Replacements in an antibody Fv modelled against a lytic transglycosylase

The target was a lytic transglycosylase from Rhodocyclaceae.

Target sequence: MCLFLLALMGIGPALATEPCVVEAAERFRLPPSLILAVMRVEGGKSGQVLYNQNGSFDIGPMQINSLWLPEIQRRGGTLELIAHHRCANIHFGTWLLSRGFANIDPARIDQATFWRAVGNYHSRTPEHNSRYARAVWNAWHKLMAAQRP

Starting Fv, numbered sequentially along its heavy (H:) and light (L:) chains: VH: QVQLVQSGGEVKKPGASVKVSCKASGYTFTIYYLSWVRQAPGQGLEWMGWIPPGLGTTNYEQKFQGRVTMTTDTSTGTAYMELRSLTSDDTAVYYCARLNFSYDGDDPGMLMDVWGQGTTVTVSS VL: DIQLTQSPDSLAVSLGERATINCKSSQSVFDDRFGLNFLAWYQQKPGQPPKLLIYWASKRASGVPDRFSGSGSGTDFTLTISSLQAEDVAVYYCQQLVKTPYTFGGGTKVDIK

The predicted pose of the binder on its target:
Amino acid sequence: MCLFLLALMGIGPALATEPCVVEAAERFRLPPSLILAVMRVEGGKSGQVLYNQNGSFDIGPMQINSLWLPEIQRRGGTLELIAHHRCANIHFGTWLLSRGFANIDPARIDQATFWRAVGNYHSRTPEHNSRYARAVWNAWHKLMAAQRP
Amino acid sequence: QVQLVQSGGEVKKPGASVKVSCKASGYTFTIYYLSWVRQAPGQGLEWMGWIPPGLGTTNYEQKFQGRVTMTTDTSTGTAYMELRSLTSDDTAVYYCARLNFSYDGDDPGMLMDVWGQGTTVTVSS
Amino acid sequence: DIQLTQSPDSLAVSLGERATINCKSSQSVFDDRFGLNFLAWYQQKPGQPPKLLIYWASKRASGVPDRFSGSGSGTDFTLTISSLQAEDVAVYYCQQLVKTPYTFGGGTKVDIK
Repeated sequence: MCLFLLALMGIGPALATEPCVVEAAERFRLPPSLILAVMRVEGGKSGQVLYNQNGSFDIGPMQINSLWLPEIQRRGGTLELIAHHRCANIHFGTWLLSRGFANIDPARIDQATFWRAVGNYHSRTPEHNSRYARAVWNAWHKLMAAQRP
Repeated sequence: QVQLVQSGGEVKKPGASVKVSCKASGYTFTIYYLSWVRQAPGQGLEWMGWIPPGLGTTNYEQKFQGRVTMTTDTSTGTAYMELRSLTSDDTAVYYCARLNFSYDGDDPGMLMDVWGQGTTVTVSS
Repeated sequence: DIQLTQSPDSLAVSLGERATINCKSSQSVFDDRFGLNFLAWYQQKPGQPPKLLIYWASKRASGVPDRFSGSGSGTDFTLTISSLQAEDVAVYYCQQLVKTPYTFGGGTKVDIK
């Protein structure tokens, strides 16, 4: 688990990790490759907004849900920043990803609880959580395969 | 301390327009949704639409599409709802309400926690 | 659109007795992202705006007496006033916030018998 996460810090010219992802990973204690895998699954871009049926919307590279805006503001963020500034979006998106681990006993984390926590970024319902976690796991595997020399 | 204060009641003739204001105070205006809800005499509550934070697109209930315009003035923290081509069926009390997020259990949930006092619009010939 | 049907339309209850109001939705009001039922209950007295009582189907809003409780999931929801007080005479509405338009139930008038 921790060794698995540390191994994801590999270096290669084709997969050099952008500074914003590295900084977020260090701050929130998540693997950079996990953040990249989530970003690939979300597929968002700076300035992009996608609407949900409940009237909320998802913002930017990590598709941050607009319902989080008041809490993001309490932490020094703004709608303008997460919508138009890639590093700000990645920072707050990674913070939200890390919240999925908040109720997991660190001593009891295993592969199943880890991926359930990842799936919490998208949904807390078992079916949707598992589907999202598999999508992120697949994206992560593609990233790790690309890092091989 | 969170407060929504609406403009005063109005009497209009059929075919006219009305613009109701809703001044917000005690919170950061630009990061919360604001909804408009109306209530005809003796009737239930009817959601008309909302103004999302910043980048979002206004969403109107179908029956008001084309007749309603919801706007904001962020410099004053004031929302506006304009309803055009009024008929007697538009006689109602019009409320603004803030869509808030509960933080209990660390997950946000949607709720309309603060309501304006209401603005009575009477449409009569 | 999600339709909410409240029953009964009106209810007369003796002081201190239990009042029970039902709200049925045409579609689930369960939000997959948060794992919660986005259903709210409001109290409205004449000449006043609605007042939030319950959100997430069962969570009491701040300052709401504990005689008010909400229950249910999916499509079937209940508001219970465990011991009716004189100040509870009002019209009660349910609302779903899972999908726009954010529809309301038709209301239930609660009176003292």

All structures and outcomes were computational predictions, not laboratory measurements.

The first design, H:Met110→Val in CDR-H3, was expected to reduce affinity relative to the starting Fv. The methionine had rested against Asn54 and Leu67 of the target (target residues carry no prefix). With valine, the complex could not be modelled reliably, so the new contacts were unknown. A short, β-branched side chain may have lacked the reach of methionine.

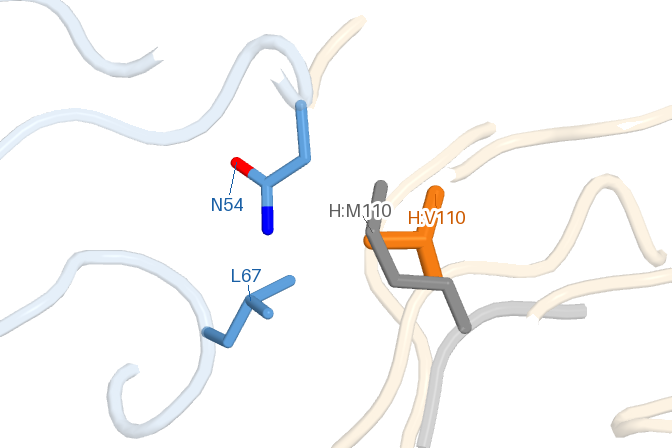
H:Met110→Val beside target Asn54 and Leu67, with the old side chain in gray, the new one in orange and target residues in blue. Dashes in these pictures mark polar contacts in a single prediction; the text counts only contacts that most of the models share.

H:Ile31→Leu, in CDR-H1, was also predicted to reduce affinity. Isoleucine had fitted against Leu69, Pro70 and Gln73 on a target helix, whereas the leucine design had no dependable placement. The two side chains are equal in size and similarly hydrophobic, which suggested that the position of the branch mattered.

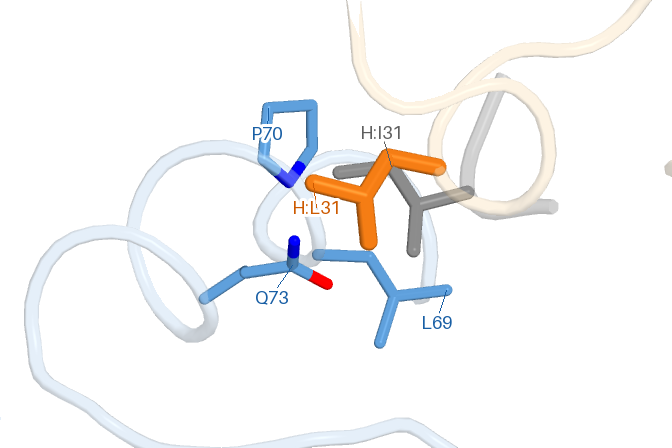
H:Ile31→Leu with target Leu69, Pro70 and Gln73.

In CDR-L1, L:Arg33→Leu reduced the expected affinity. Arginine had formed a salt bridge with target Asp58, lain against Asn65 and shared a backbone hydrogen bond with Arg124. The new complex was too uncertain to interpret, but leucine cannot pair with a carboxylate, making loss of the salt bridge a plausible cause.

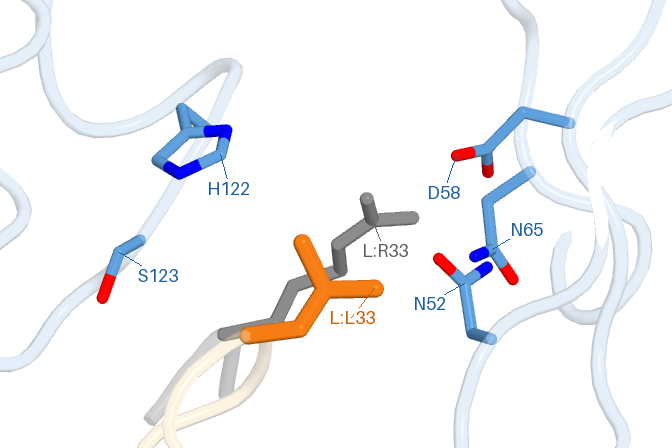
L:Arg33→Leu among target Asn52, Asp58, Asn65, His122 and Ser123.

Reduced affinity was likewise predicted for L:Lys99→Leu in CDR-L3. The lysine had only grazed target Gln53 and Asn54, yet the Fv could no longer be placed with confidence once it was replaced. Such marginal contacts did not explain the result.

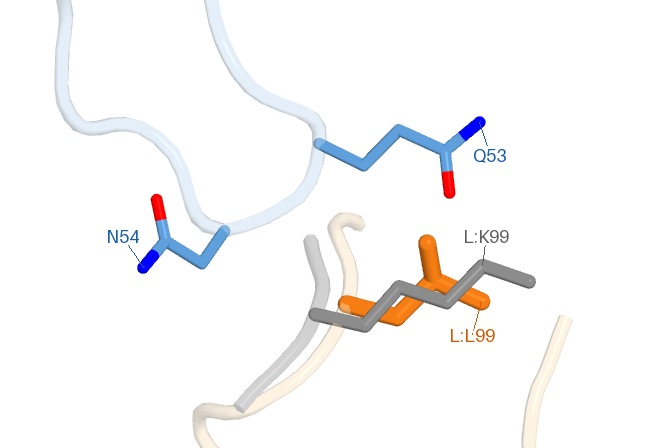
L:Lys99→Leu near target Gln53 and Asn54.

H:Ile31→Met was expected to reduce affinity, leaving the starting Fv as the best design so far. No trustworthy model showed whether methionine could take over the contacts with target Leu69, Pro70 and Gln73. Together with the leucine result, this suggested that the helix surface suited the compact, β-branched shape of isoleucine and that hydrophobicity alone was insufficient.

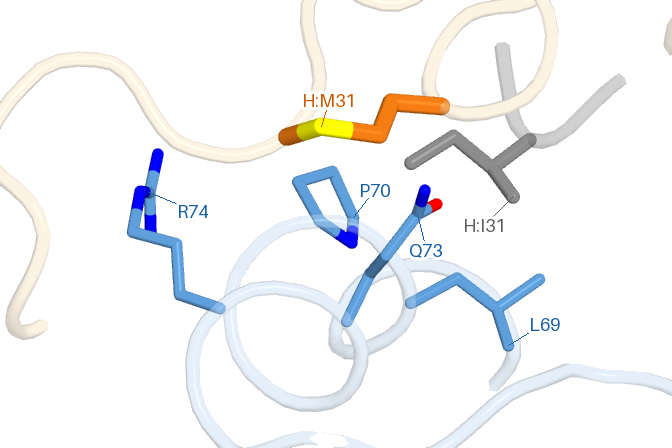
H:Ile31→Met with target Leu69, Pro70, Gln73 and Arg74.

L:Leu39→Phe, in CDR-L1, was expected to enhance affinity and was carried forward. Neither side chain made a persistent contact with the target. Elsewhere, however, H:Tyr103 gained a hydrogen bond to the backbone of target Leu67 and settled against Trp68 and Pro70. The larger aromatic side chain may have acted indirectly, altering packing within the Fv and thereby the position of CDR-H3.

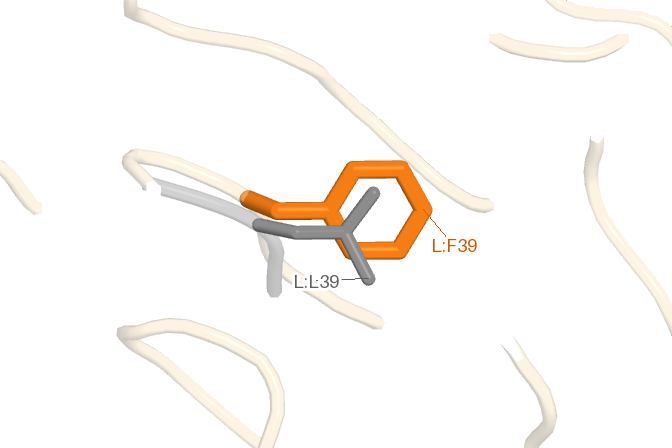
L:Leu39→Phe, with no target residue close enough to be drawn.

On this background, H:Leu55→Asp in CDR-H2 reduced the predicted affinity. Leucine had made nonpolar contact with target Phe57 and Leu79, while aspartate found no lasting partner. The contacts of H:Tyr103 with Leu67, Trp68 and Pro70 also disappeared. A carboxylate is costly to remove from water and was probably a poor match for this hydrophobic patch.

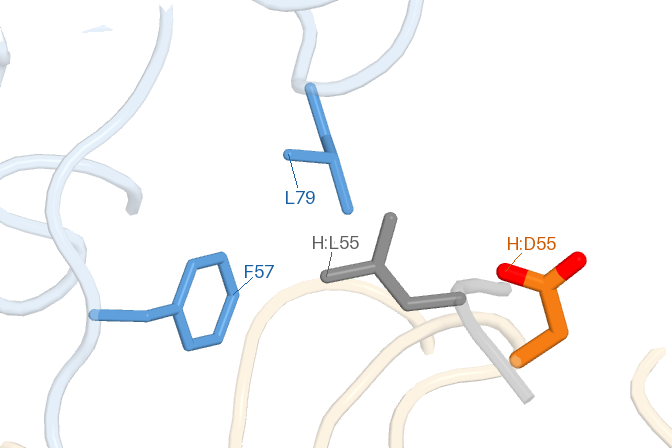
H:Leu55→Asp beside target Phe57 and Leu79.

With H:Trp50→Tyr, also in CDR-H2, the expected affinity was enhanced, and the replacement joined L:Phe39 in the best design so far. Both rings lay against target Gly55, but tyrosine added a hydrogen bond to its backbone. Glycine leaves its main chain accessible, which may have favored a ring bearing a hydroxyl. Nearby, H:Pro53 came against target Leu69, and H:Thr57 gained a hydrogen bond to Tyr51. The improvement came despite lost packing of H:Tyr33 with Phe57, H:Tyr103 with Pro70 and L:Tyr102 with Asn54.

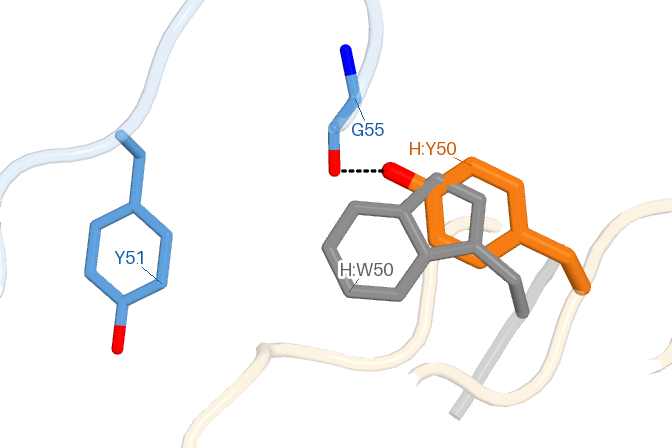
H:Trp50→Tyr with target Tyr51 and Gly55.

H:Gly54→Asp, in the same loop, left the predicted affinity about unchanged and was not kept. Glycine had brushed target Leu79, and aspartate made similarly faint contact with Phe57 and Leu79. H:Tyr103 parted from Trp68, and the backbone of H:Asp106 lost its hydrogen bond to Arg99, without evident net cost. The charge was perhaps tolerated because this position, unlike H:Leu55, only bordered the hydrophobic patch.

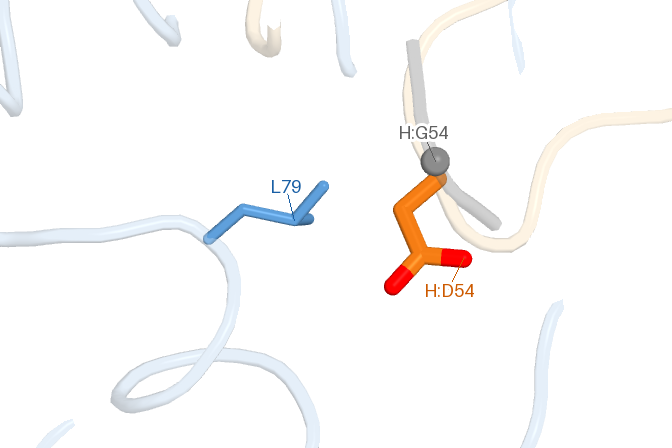
H:Gly54→Asp near target Leu79.

In CDR-H3, H:Gly105→Asp was expected to have little effect on affinity. Like glycine, the aspartate only skimmed target Arg99 and formed no salt bridge, while neighboring H:Asp106 lost both its salt bridge and its backbone hydrogen bond to that arginine. H:Met110 gained contact with target Gly55, and L:Asp32 gained a backbone hydrogen bond with Arg124 but stopped packing against His128. These shifts may have offset one another.

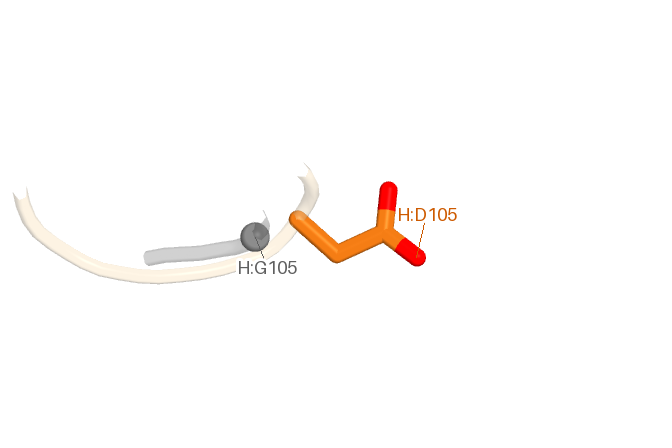
H:Gly105→Asp, with no target residue within drawing range.

H:Gly105→Tyr also made no appreciable difference to the predicted affinity, so glycine was retained. The slight contact with target Arg99 gave way to no consistent contact at all. H:Asp106 lost its salt bridge to Arg99, and packing lapsed between H:Tyr103 and Trp68 and between H:Met110 and Ser56. Tolerance of both an acid and a large ring suggested that this position contributed little directly.

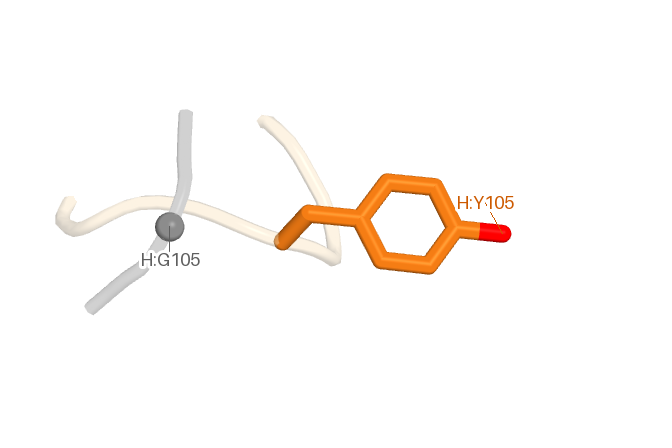
H:Gly105→Tyr, with no target residue near enough to appear.

The CDR-L3 replacement L:Val98→Pro was expected to reduce affinity. In the best design so far, valine lay only lightly against target Gln53 and Asn54, whereas proline made a backbone hydrogen bond with Asn54. However, H:Met110 lost contact with target Ser56, as did L:Phe34 with Asn65. The rigid proline ring may have disturbed the surrounding loops at a cost greater than the added bond repaid.

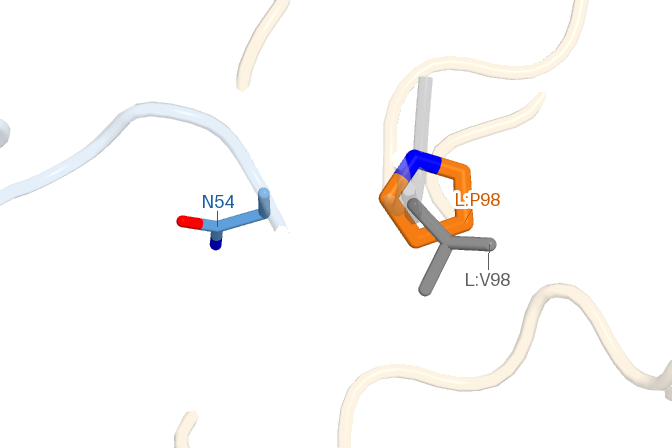
L:Val98→Pro beside target Asn54.

H:Phe101→Met, in CDR-H3, enhanced the predicted affinity and was added to the best design so far. Methionine preserved the packing of phenylalanine against target Leu67 and Pro70, and the differences arose farther along the loop. H:Ser102 gained contact with Pro70 and a hydrogen bond to Arg74. Less favorably, H:Asp104 approached the like charge of Glu71, H:Tyr103 left Trp68, and H:Asp106 lost its bonds to Arg99. A flexible side chain may have let the loop sit better along the target helix while still covering its nonpolar surface.

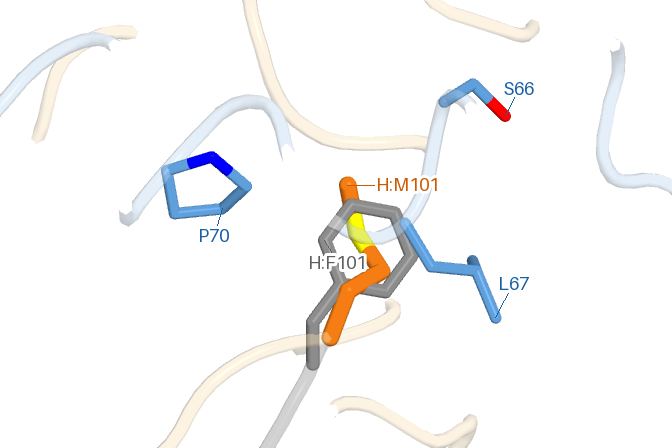
H:Phe101→Met with target Ser66, Leu67 and Pro70.

H:Tyr50→Trp, which restored the starting residue, was expected to reduce affinity greatly. Tryptophan still covered target Gly55 but made no hydrogen bond to its backbone. H:Ser102 also lost its contacts with Pro70 and Arg74, and H:Asp104 was no longer close to Glu71. Tyrosine was thus preferred on two backgrounds, consistent with a contribution from its hydroxyl, although the changes in CDR-H3 may have added to the penalty.

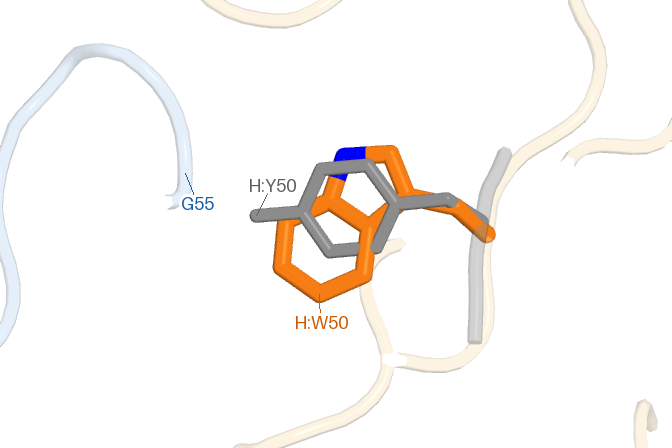
H:Tyr50→Trp beside target Gly55.

For H:Tyr33→Met in CDR-H1, the prediction was reduced affinity. Tyrosine had rested on target Gly55 and formed hydrogen bonds with its backbone and with Ser66, whereas methionine lay against Phe57. The surroundings rearranged as well. H:Pro53 left target Leu69, H:Met110 reached Asn54 and H:Tyr50 met Tyr51. That target tyrosine lost its earlier hydrogen bonds with H:Leu55 and H:Thr57 and bonded to the H:Thr57 backbone instead. The new packing apparently could not make up for the polar contacts of H:Tyr33.

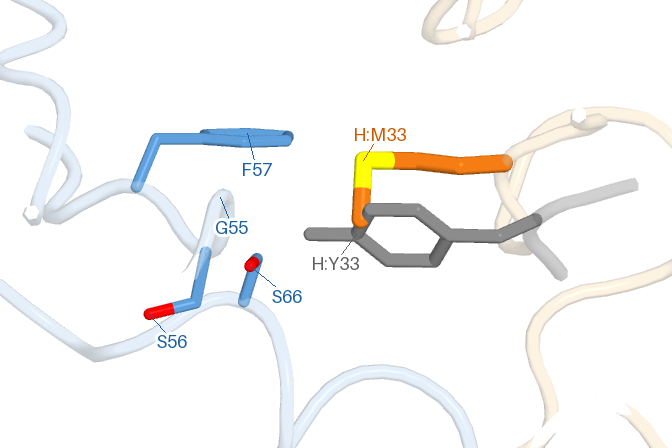
H:Tyr33→Met among target Gly55, Ser56, Phe57 and Ser66.

Expected affinity stayed about the same with H:Asp104→Glu in CDR-H3, which was not retained. Aspartate had formed a salt bridge with target Arg74 while lying near Glu71. The longer glutamate held to neither, and H:Leu55 gained contact with Leu79. Losing an attraction and a repulsion together may have left little net change.

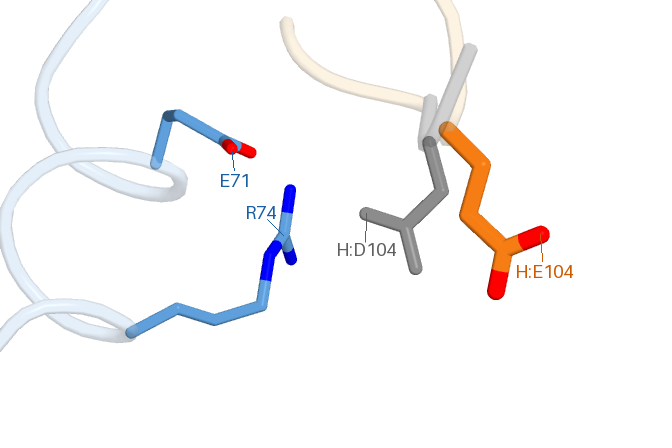
H:Asp104→Glu with target Glu71 and Arg74.

L:Arg33→Tyr, in CDR-L1, was predicted to reduce affinity sharply. Arginine had maintained its salt bridge to target Asp58, its contact with Asn65 and its backbone hydrogen bond with Arg124, but tyrosine yielded no reliable arrangement of the complex. Neither an aliphatic nor an aromatic side chain could stand in, pointing to a need for positive charge within reach of Asp58.

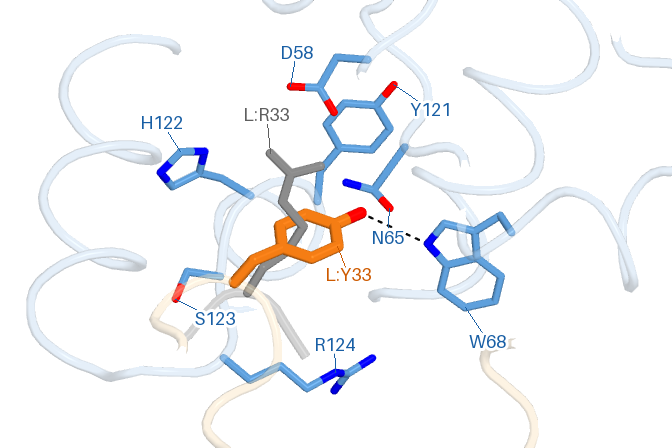
L:Arg33→Tyr among target Asp58, Asn65, Trp68 and Tyr121 through Arg124.

The best design overall combined L:Leu39→Phe/H:Trp50→Tyr/H:Phe101→Met. Together these replacements were expected to enhance affinity greatly over the starting Fv, although the interface was predicted with only moderate confidence.

Final sequences: VH: QVQLVQSGGEVKKPGASVKVSCKASGYTFTIYYLSWVRQAPGQGLEWMGYIPPGLGTTNYEQKFQGRVTMTTDTSTGTAYMELRSLTSDDTAVYYCARLNMSYDGDDPGMLMDVWGQGTTVTVSS VL: DIQLTQSPDSLAVSLGERATINCKSSQSVFDDRFGLNFFAWYQQKPGQPPKLLIYWASKRASGVPDRFSGSGSGTDFTLTISSLQAEDVAVYYCQQLVKTPYTFGGGTKVDIK

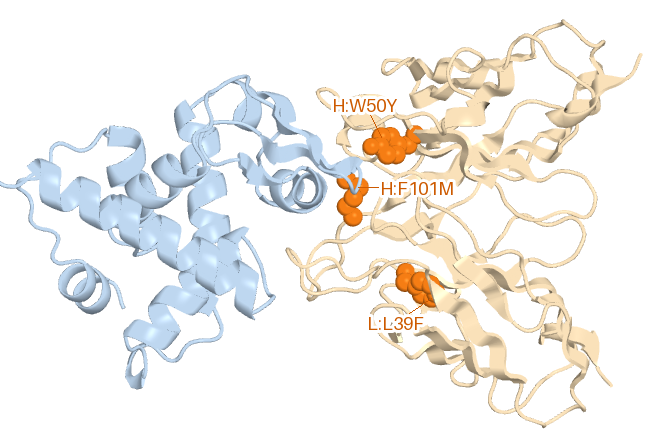
The whole final complex, with the target in pale blue, the Fv in pale orange and the side chains that differ from the start as orange spheres.

The predictions favored a binder that met the backbone of target Gly55 with hydrogen-bonding rings at H:Tyr33 and H:Tyr50, and that paired target Asp58 with the long, positively charged L:Arg33. The helical surface from Leu67 to Gln73 suited nonpolar side chains of particular shapes, namely β-branched H:Ile31 and flexible H:Met101 and H:Met110. Leucine was preferred to an acid at H:Leu55, and L:Phe39 helped without steadily touching the target. The final model also placed H:Asp107 in salt bridges with target Arg99 and Arg124, and L:Asp32 along the stretch from Ser123 to His128, although neither position was varied.

The replacements to avoid, on these predictions, were uncharged side chains at L:Arg33, tryptophan at H:Tyr50, methionine at H:Tyr33, aspartate at H:Leu55, valine at H:Met110 and leucine or methionine at H:Ile31. Proline at L:Val98 and leucine at L:Lys99 were also disfavored, even though the residues they replaced made only light contact. The replacements tried at H:Gly54, H:Asp104 and H:Gly105 were tolerated but offered no expected gain in affinity.